Q: The target is a bacterial ABM domain-containing protein: MFGRVGIIKHTGDTDEILKILRSKEDLFQSADGLISVTYIKISDSEFLGLSQWETKQDMENAASLVQEIMSNFMDKIAEPPMFKEGEIGYQFKK

The starting binder is: SYLTANLYAFYLVVQAAKKAKREGDLEELKRKIKEINEEYDEYLTEEQKKLFVKTAIKVVKKN

Predicted starting complex, target first:
């Protein structure tokens, strides 16, 4: 399993951006190998996205889909997003 | 990674569009998009380049 985290600082409203992201569920459903997407509101001007994929290749194959999702708020981004990615070393679900 | 480079190029296009809107300089925007497409060519498909242009136009026209 492979994971990607992005931290987005923006000049918009986090609640409005998350509303837009919730409206894109059909796009997430269409992504082969996507396991989950989680968004965390850090503040009114900052949020974190975490995605989990079956493989790194599945994530990279989804680049156009990720670009389309980001196009809904890219104009509001205040500084270059911080992106990190790697193999998922541990996950626990209760 | 491929996705990180792809998304960074997209960020640069949007920043160029914002600047072009503030300064009223659409020729510089066209030049900058061409420059970004050339620099990041190995990370971009033609479809993704079209989205760059569509998004840049949307940014310039936004109130």
């Amino acid at each position: 399993m492979f994971g990607r985290v992005g931290i987005i600082k923006h000049t918009g409203d986090t609640d409005e951006i998350l509303k837009i992201l919730r409206s894109k569920e059909d796009l997430f459903q269409s992504a082969d190998g996507l396991i989950s997407v989680t968004y965390i509101k850090i503040s009114d001007s900052e949020f974190l996205g975490l995605s989990q994929w079956e493989t790194k290749q599945d994530m990279e194959n989804a680049a156009s889909l990720v670009q389309e999702i980001m196009s809904n708020f890219m104009d509001k981004i205040a500084e270059p997003p911080m992106f990190k990615e790697g193999e998922i070393g541990y996950q626990f679900k209760k | 990674s491929y996705l990180t480079a792809n998304l960074y190029a997209f960020y640069l296009v949007v920043q160029a569009a914002k600047k072009a809107k503030r300064e009223g300089d659409l020729e510089e925007l066209k030049r900058k998009i061409k420059e970004i497409n050339e620099e990041y060519d190995e990370y971009l498909t033609e479809e993704q380049k079209k989205l760059f242009v569509k998004t840049a136009i949307k940014v310039v026209k936004k109130n």

A: Every structure and outcome here is a computed prediction, not a laboratory measurement.

Q: What would you anticipate from L51->M in the binder?

A: Essentially no change in predicted binding. Leucine and methionine both rest against target Q67, so they appear interchangeable at this spot in the third helix. The starting sequence remains the working design.

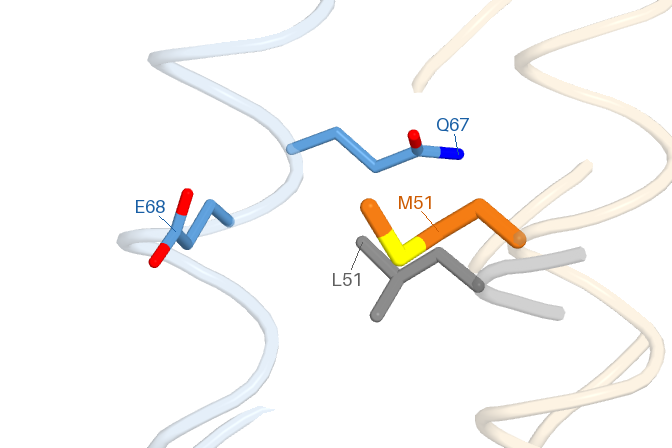
L51->M beside target Q67 and E68, with the old side chain gray, the new one orange and target residues blue. Dashes in these pictures mark polar contacts in a single prediction; the description keeps to bonds found in a majority of the models.

Q: How would T4->Q change engagement with the target?

A: Modelled engagement stays about the same, so T4 is kept. This first-helix threonine hydrogen-bonds to target R4, whereas the longer glutamine bonds to the target backbone at P81 and F83, apparently an even trade.

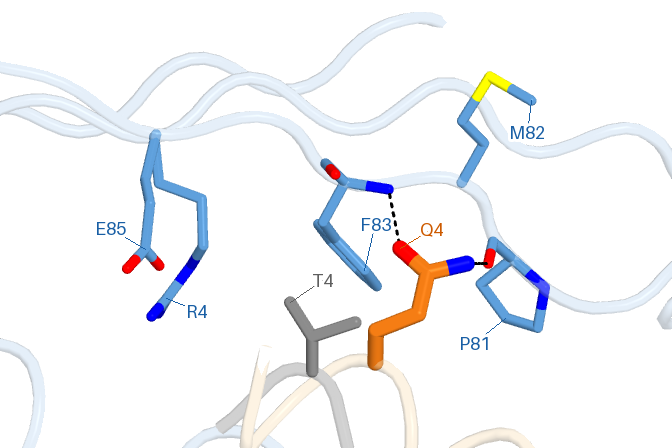
T4->Q with target R4, P81, M82, F83 and E85.

Q: What's the likely effect of L3->V?

A: Likely no real change, and leucine stays. It nestles among target R4, M59, A63 and V66, while the shorter valine only grazes target R4 and E85. New contacts from binder L7 to target M70 and binder E47 to target S64 may compensate.

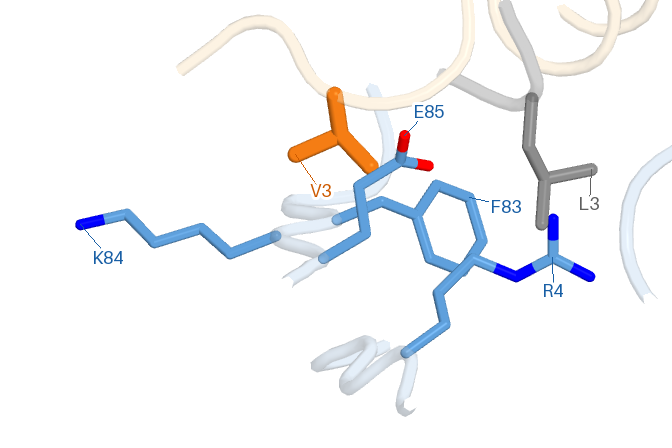
L3->V with target R4, F83, K84 and E85, the old binder overlaid on the new pose.

Q: If you tried Y11->W, what would you expect?

A: An improvement in predicted binding. In the first helix, tyrosine lies against target M74, I77, E79, P80 and P81. Tryptophan keeps those contacts and adds a hydrogen bond to the backbone of target I77, while binder L7 gains contact with target Q67 and P81. A broad ring carrying a hydrogen-bond donor seems to suit this proline-containing loop. This candidate becomes the working design.

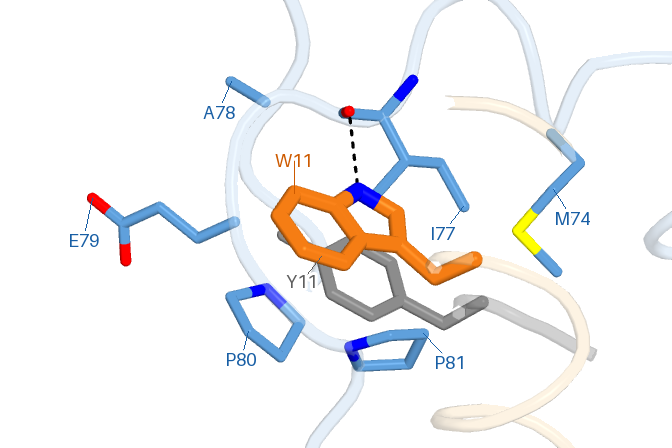
Y11->W with target M74, I77, A78, E79, P80 and P81.

Q: What would T4->D do to engagement?

A: It is predicted to weaken it. In the working design, threonine hydrogen-bonds to the backbone of target F83. Aspartate instead forms a salt bridge with target R4, but also sits near the negative target E85. Repulsion and the lost backbone bond probably outweigh the new attraction.

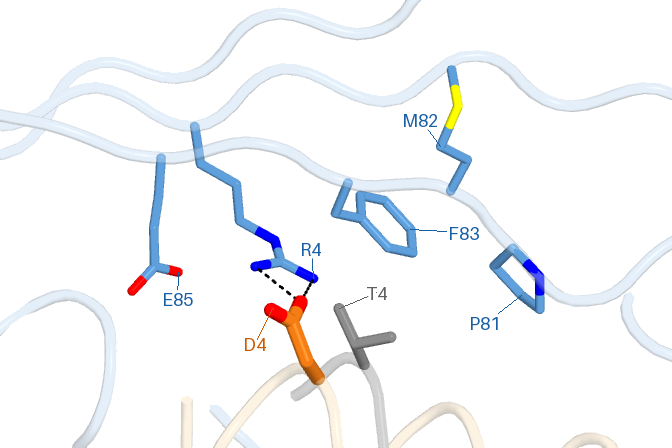
T4->D with target R4, P81, M82, F83 and E85.

Q: What's the likely result of L7->K?

A: A large loss in predicted binding. From the first helix, leucine fits against target Q67, M70, P81 and F83. Lysine still reaches target M70 and F83, but brings a positive charge into a greasy patch near target R4, which is probably costly. Binder L3 also loses contact with target R4 and V66.

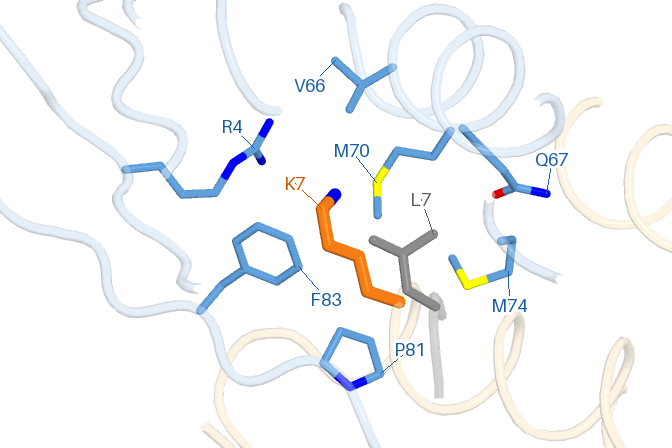
L7->K with target R4, V66, Q67, M70, M74, P81 and F83.

Q: What outcome would you anticipate for Q15->M?

A: A decline in computed binding. This first-helix glutamine only brushes target I77, and methionine makes similarly faint contact with target M74 and I77. Binder L7 slips away from target Q67 and P81, but the contacts offer no clear explanation.

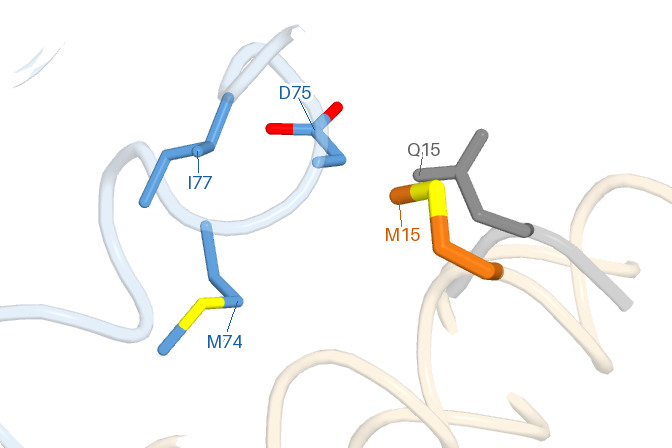
Q15->M with target M74, D75 and I77.

Q: How would Y2->P affect engagement?

A: It leaves predicted engagement about the same, and tyrosine stays. Sitting in the binder's opening loop, tyrosine scarcely reaches target A63, and proline has no lasting contact. Binder L7 again lets go of target Q67 and P81, so that shift alone need not be harmful.

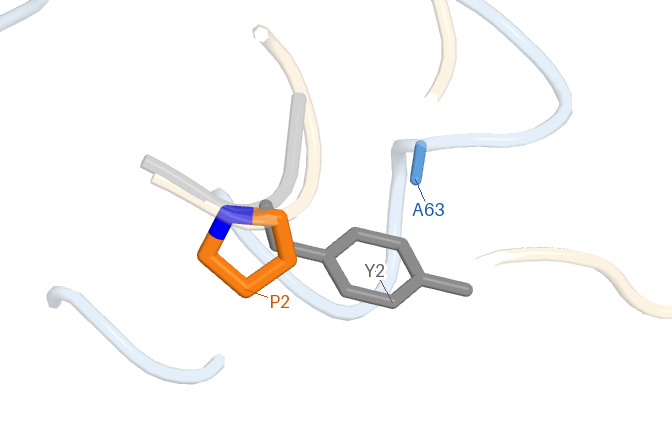
Y2->P beside target A63.

Q: What is Q48->E likely to do?

A: A loss in binding is predicted. Glutamine in the third helix leans on target Q67. Glutamate keeps that contact and adds a hydrogen bond to target S64, so its contacts don't explain the decline. Partly shielding a new charge from water is one possible cost.

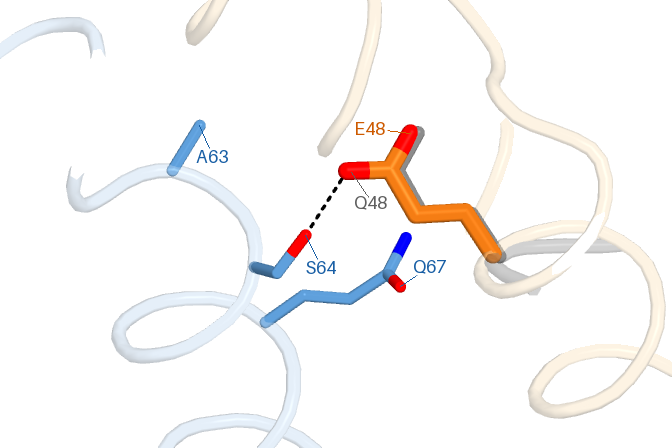
Q48->E with target A63, S64 and Q67.

Q: If you tried N6->A, what would you anticipate?

A: Essentially no change in modelled binding, so N6 remains. This first-helix asparagine only skims target Q67, and alanine makes no consistent contact, suggesting that the side chain contributes little.

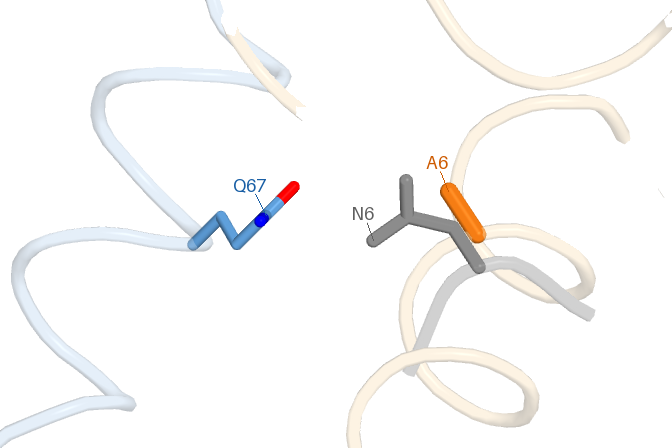
N6->A beside target Q67.

Q: How would Y2->N/T4->D/V59->I change engagement?

A: Together they weaken predicted engagement. Asparagine loses tyrosine's faint touch on target A63, while isoleucine in the third helix meets target D75 more fully than valine does. Aspartate again trades the backbone bond to target F83 for a salt bridge with target R4, close to target E85. Since T4->D is unfavorable alone, it is the likeliest cause.

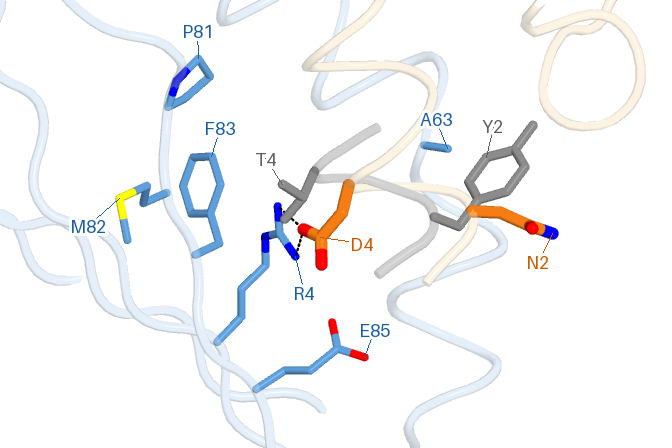
T4->D and Y2->N with target R4, A63, P81, M82, F83 and E85.

Q: What's the likely effect of V14->F?

A: A large drop in predicted binding. Both side chains meet target M74 and D75 from the first helix, but with phenylalanine, binder K18 no longer nestles against target D75. The ring may be too bulky for a space that suits valine.

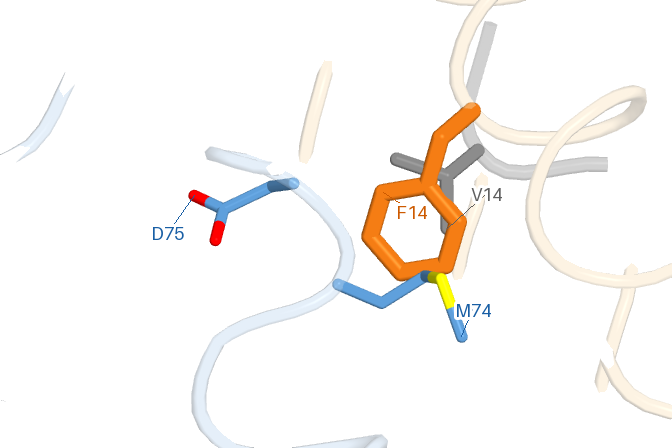
V14->F with target M74 and D75.

Q: What would you expect from Y2->H?

A: Essentially no change in computed binding, and the substitution is not kept. Like proline, histidine gives up a marginal contact with target A63 and finds no stable replacement, so there seems little to lose.

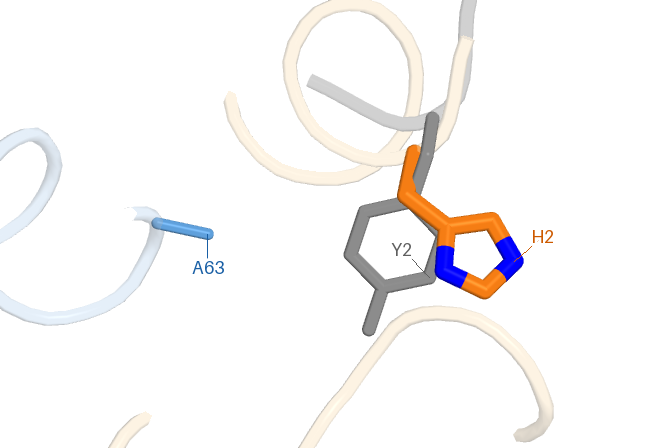
Y2->H beside target A63.

Q: How would K18->N alter engagement?

A: It sharply weakens modelled engagement. Lysine extends from the first helix to lie along target D75 and hydrogen-bond to its backbone. Asparagine hardly reaches that residue and is probably too short to keep the bond.

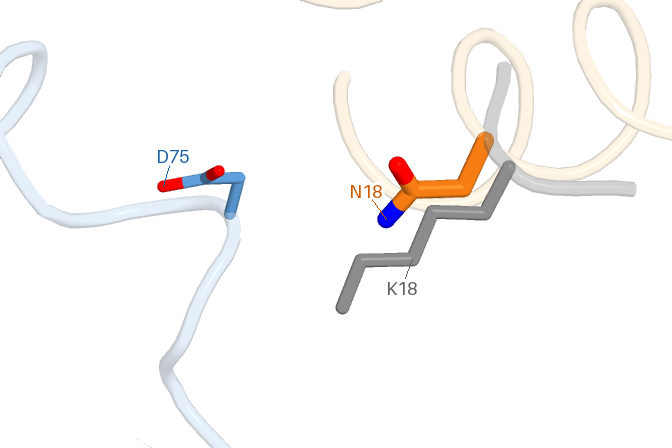
K18->N beside target D75.

Q: What's the likely outcome of L7->Y?

A: A loss in predicted binding. Tyrosine retains target M70 and F83, gives up target Q67 and P81, and gains target V66 and a hydrogen bond to target R4. As with lysine here, binder L3 loses target R4 and V66. A longer side chain with a polar tip may displace its neighbor.

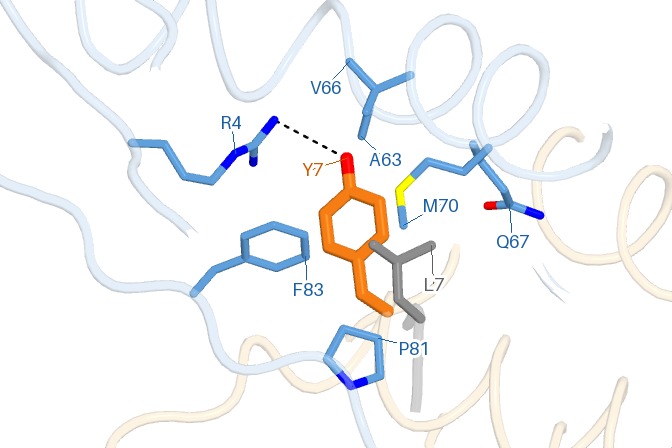
L7->Y with target R4, A63, V66, Q67, M70, P81 and F83.

Q: If you tried Y2->N/N6->P/N37->F, what would you anticipate?

A: A large improvement in predicted binding, making this candidate the working design. Where tyrosine only grazes target A63, binder N2 settles against target E60 and hydrogen-bonds to its backbone. Binder P6, like the asparagine it replaces, just brushes target Q67, and position 37 in the second helix has no persistent target contact before or after. Elsewhere, binder L51 gains target E68, while binder L7 loses target P81 and binder F10 loses target Q67.

The new bond may help, and proline may steady the start of the first helix. However, Y2->N makes no such bond in the earlier combination, and no substitution can take the credit alone.

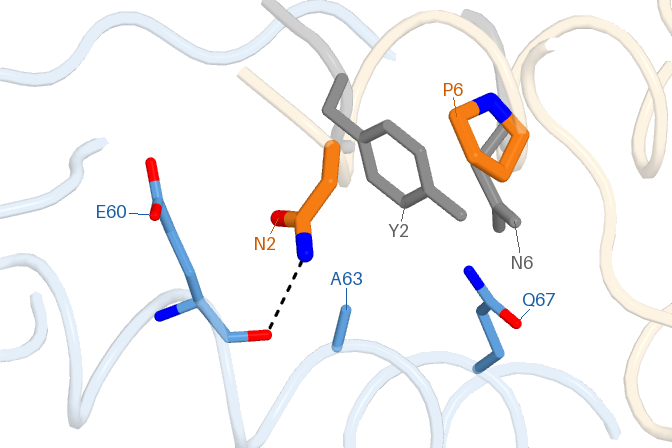
Y2->N and N6->P with target E60, A63 and Q67.

Q: Which design comes out best overall?

A: The one carrying Y2->N/N6->P/Y11->W/N37->F, which has a confidently modelled interface and is predicted to bind far better than the start: SNLTAPLYAFWLVVQAAKKAKREGDLEELKRKIKEIFEEYDEYLTEEQKKLFVKTAIKVVKKN

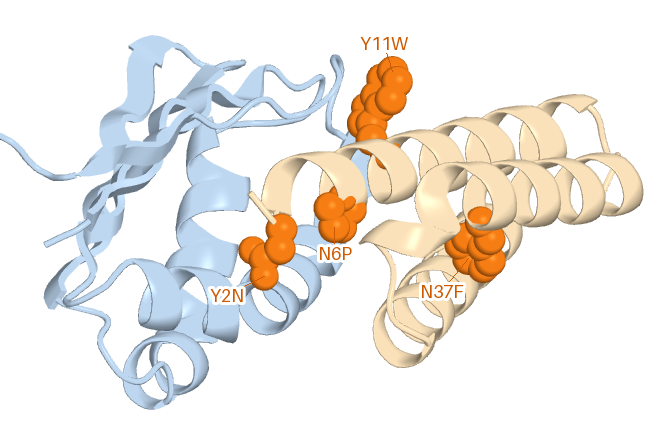
The final complex, with the target pale blue, the binder pale orange and side chains that differ from the start as orange spheres.

Q: What does this target want from a binder?

A: The predictions favor a first helix with a closely fitted, mostly hydrophobic face. Binder L3 covers target R4, A63, V66 and F83, though valine is tolerated there. Binder L7 sits against target M70 and F83, and a compact V14 meets target M74 and D75. Aromatics complete the face: binder Y8 on target P80, F10 on target S71 and M74, and W11 along the target's I77 to P81 loop, where it also bonds to the backbone.

Polar contacts surround this core. At one end, binder S1 bonds to target E85 and binder N2 to the backbone of target E60, with N2 favored in the company of P6 and F37. At the other, the long binder K18 reaches the backbone of target D75, while binder K62 forms a salt bridge with its side chain. Binder Q48 and L51 hold target Q67 from the third helix.

The predictions argue against lysine or tyrosine at binder position 7, a bulky ring at 14, a short side chain at 18, methionine at 15, aspartate at 4 and glutamate at 48. An added hydrogen bond or salt bridge is not enough by itself, and seems to pay only when the side chain also suits the surrounding space and charge.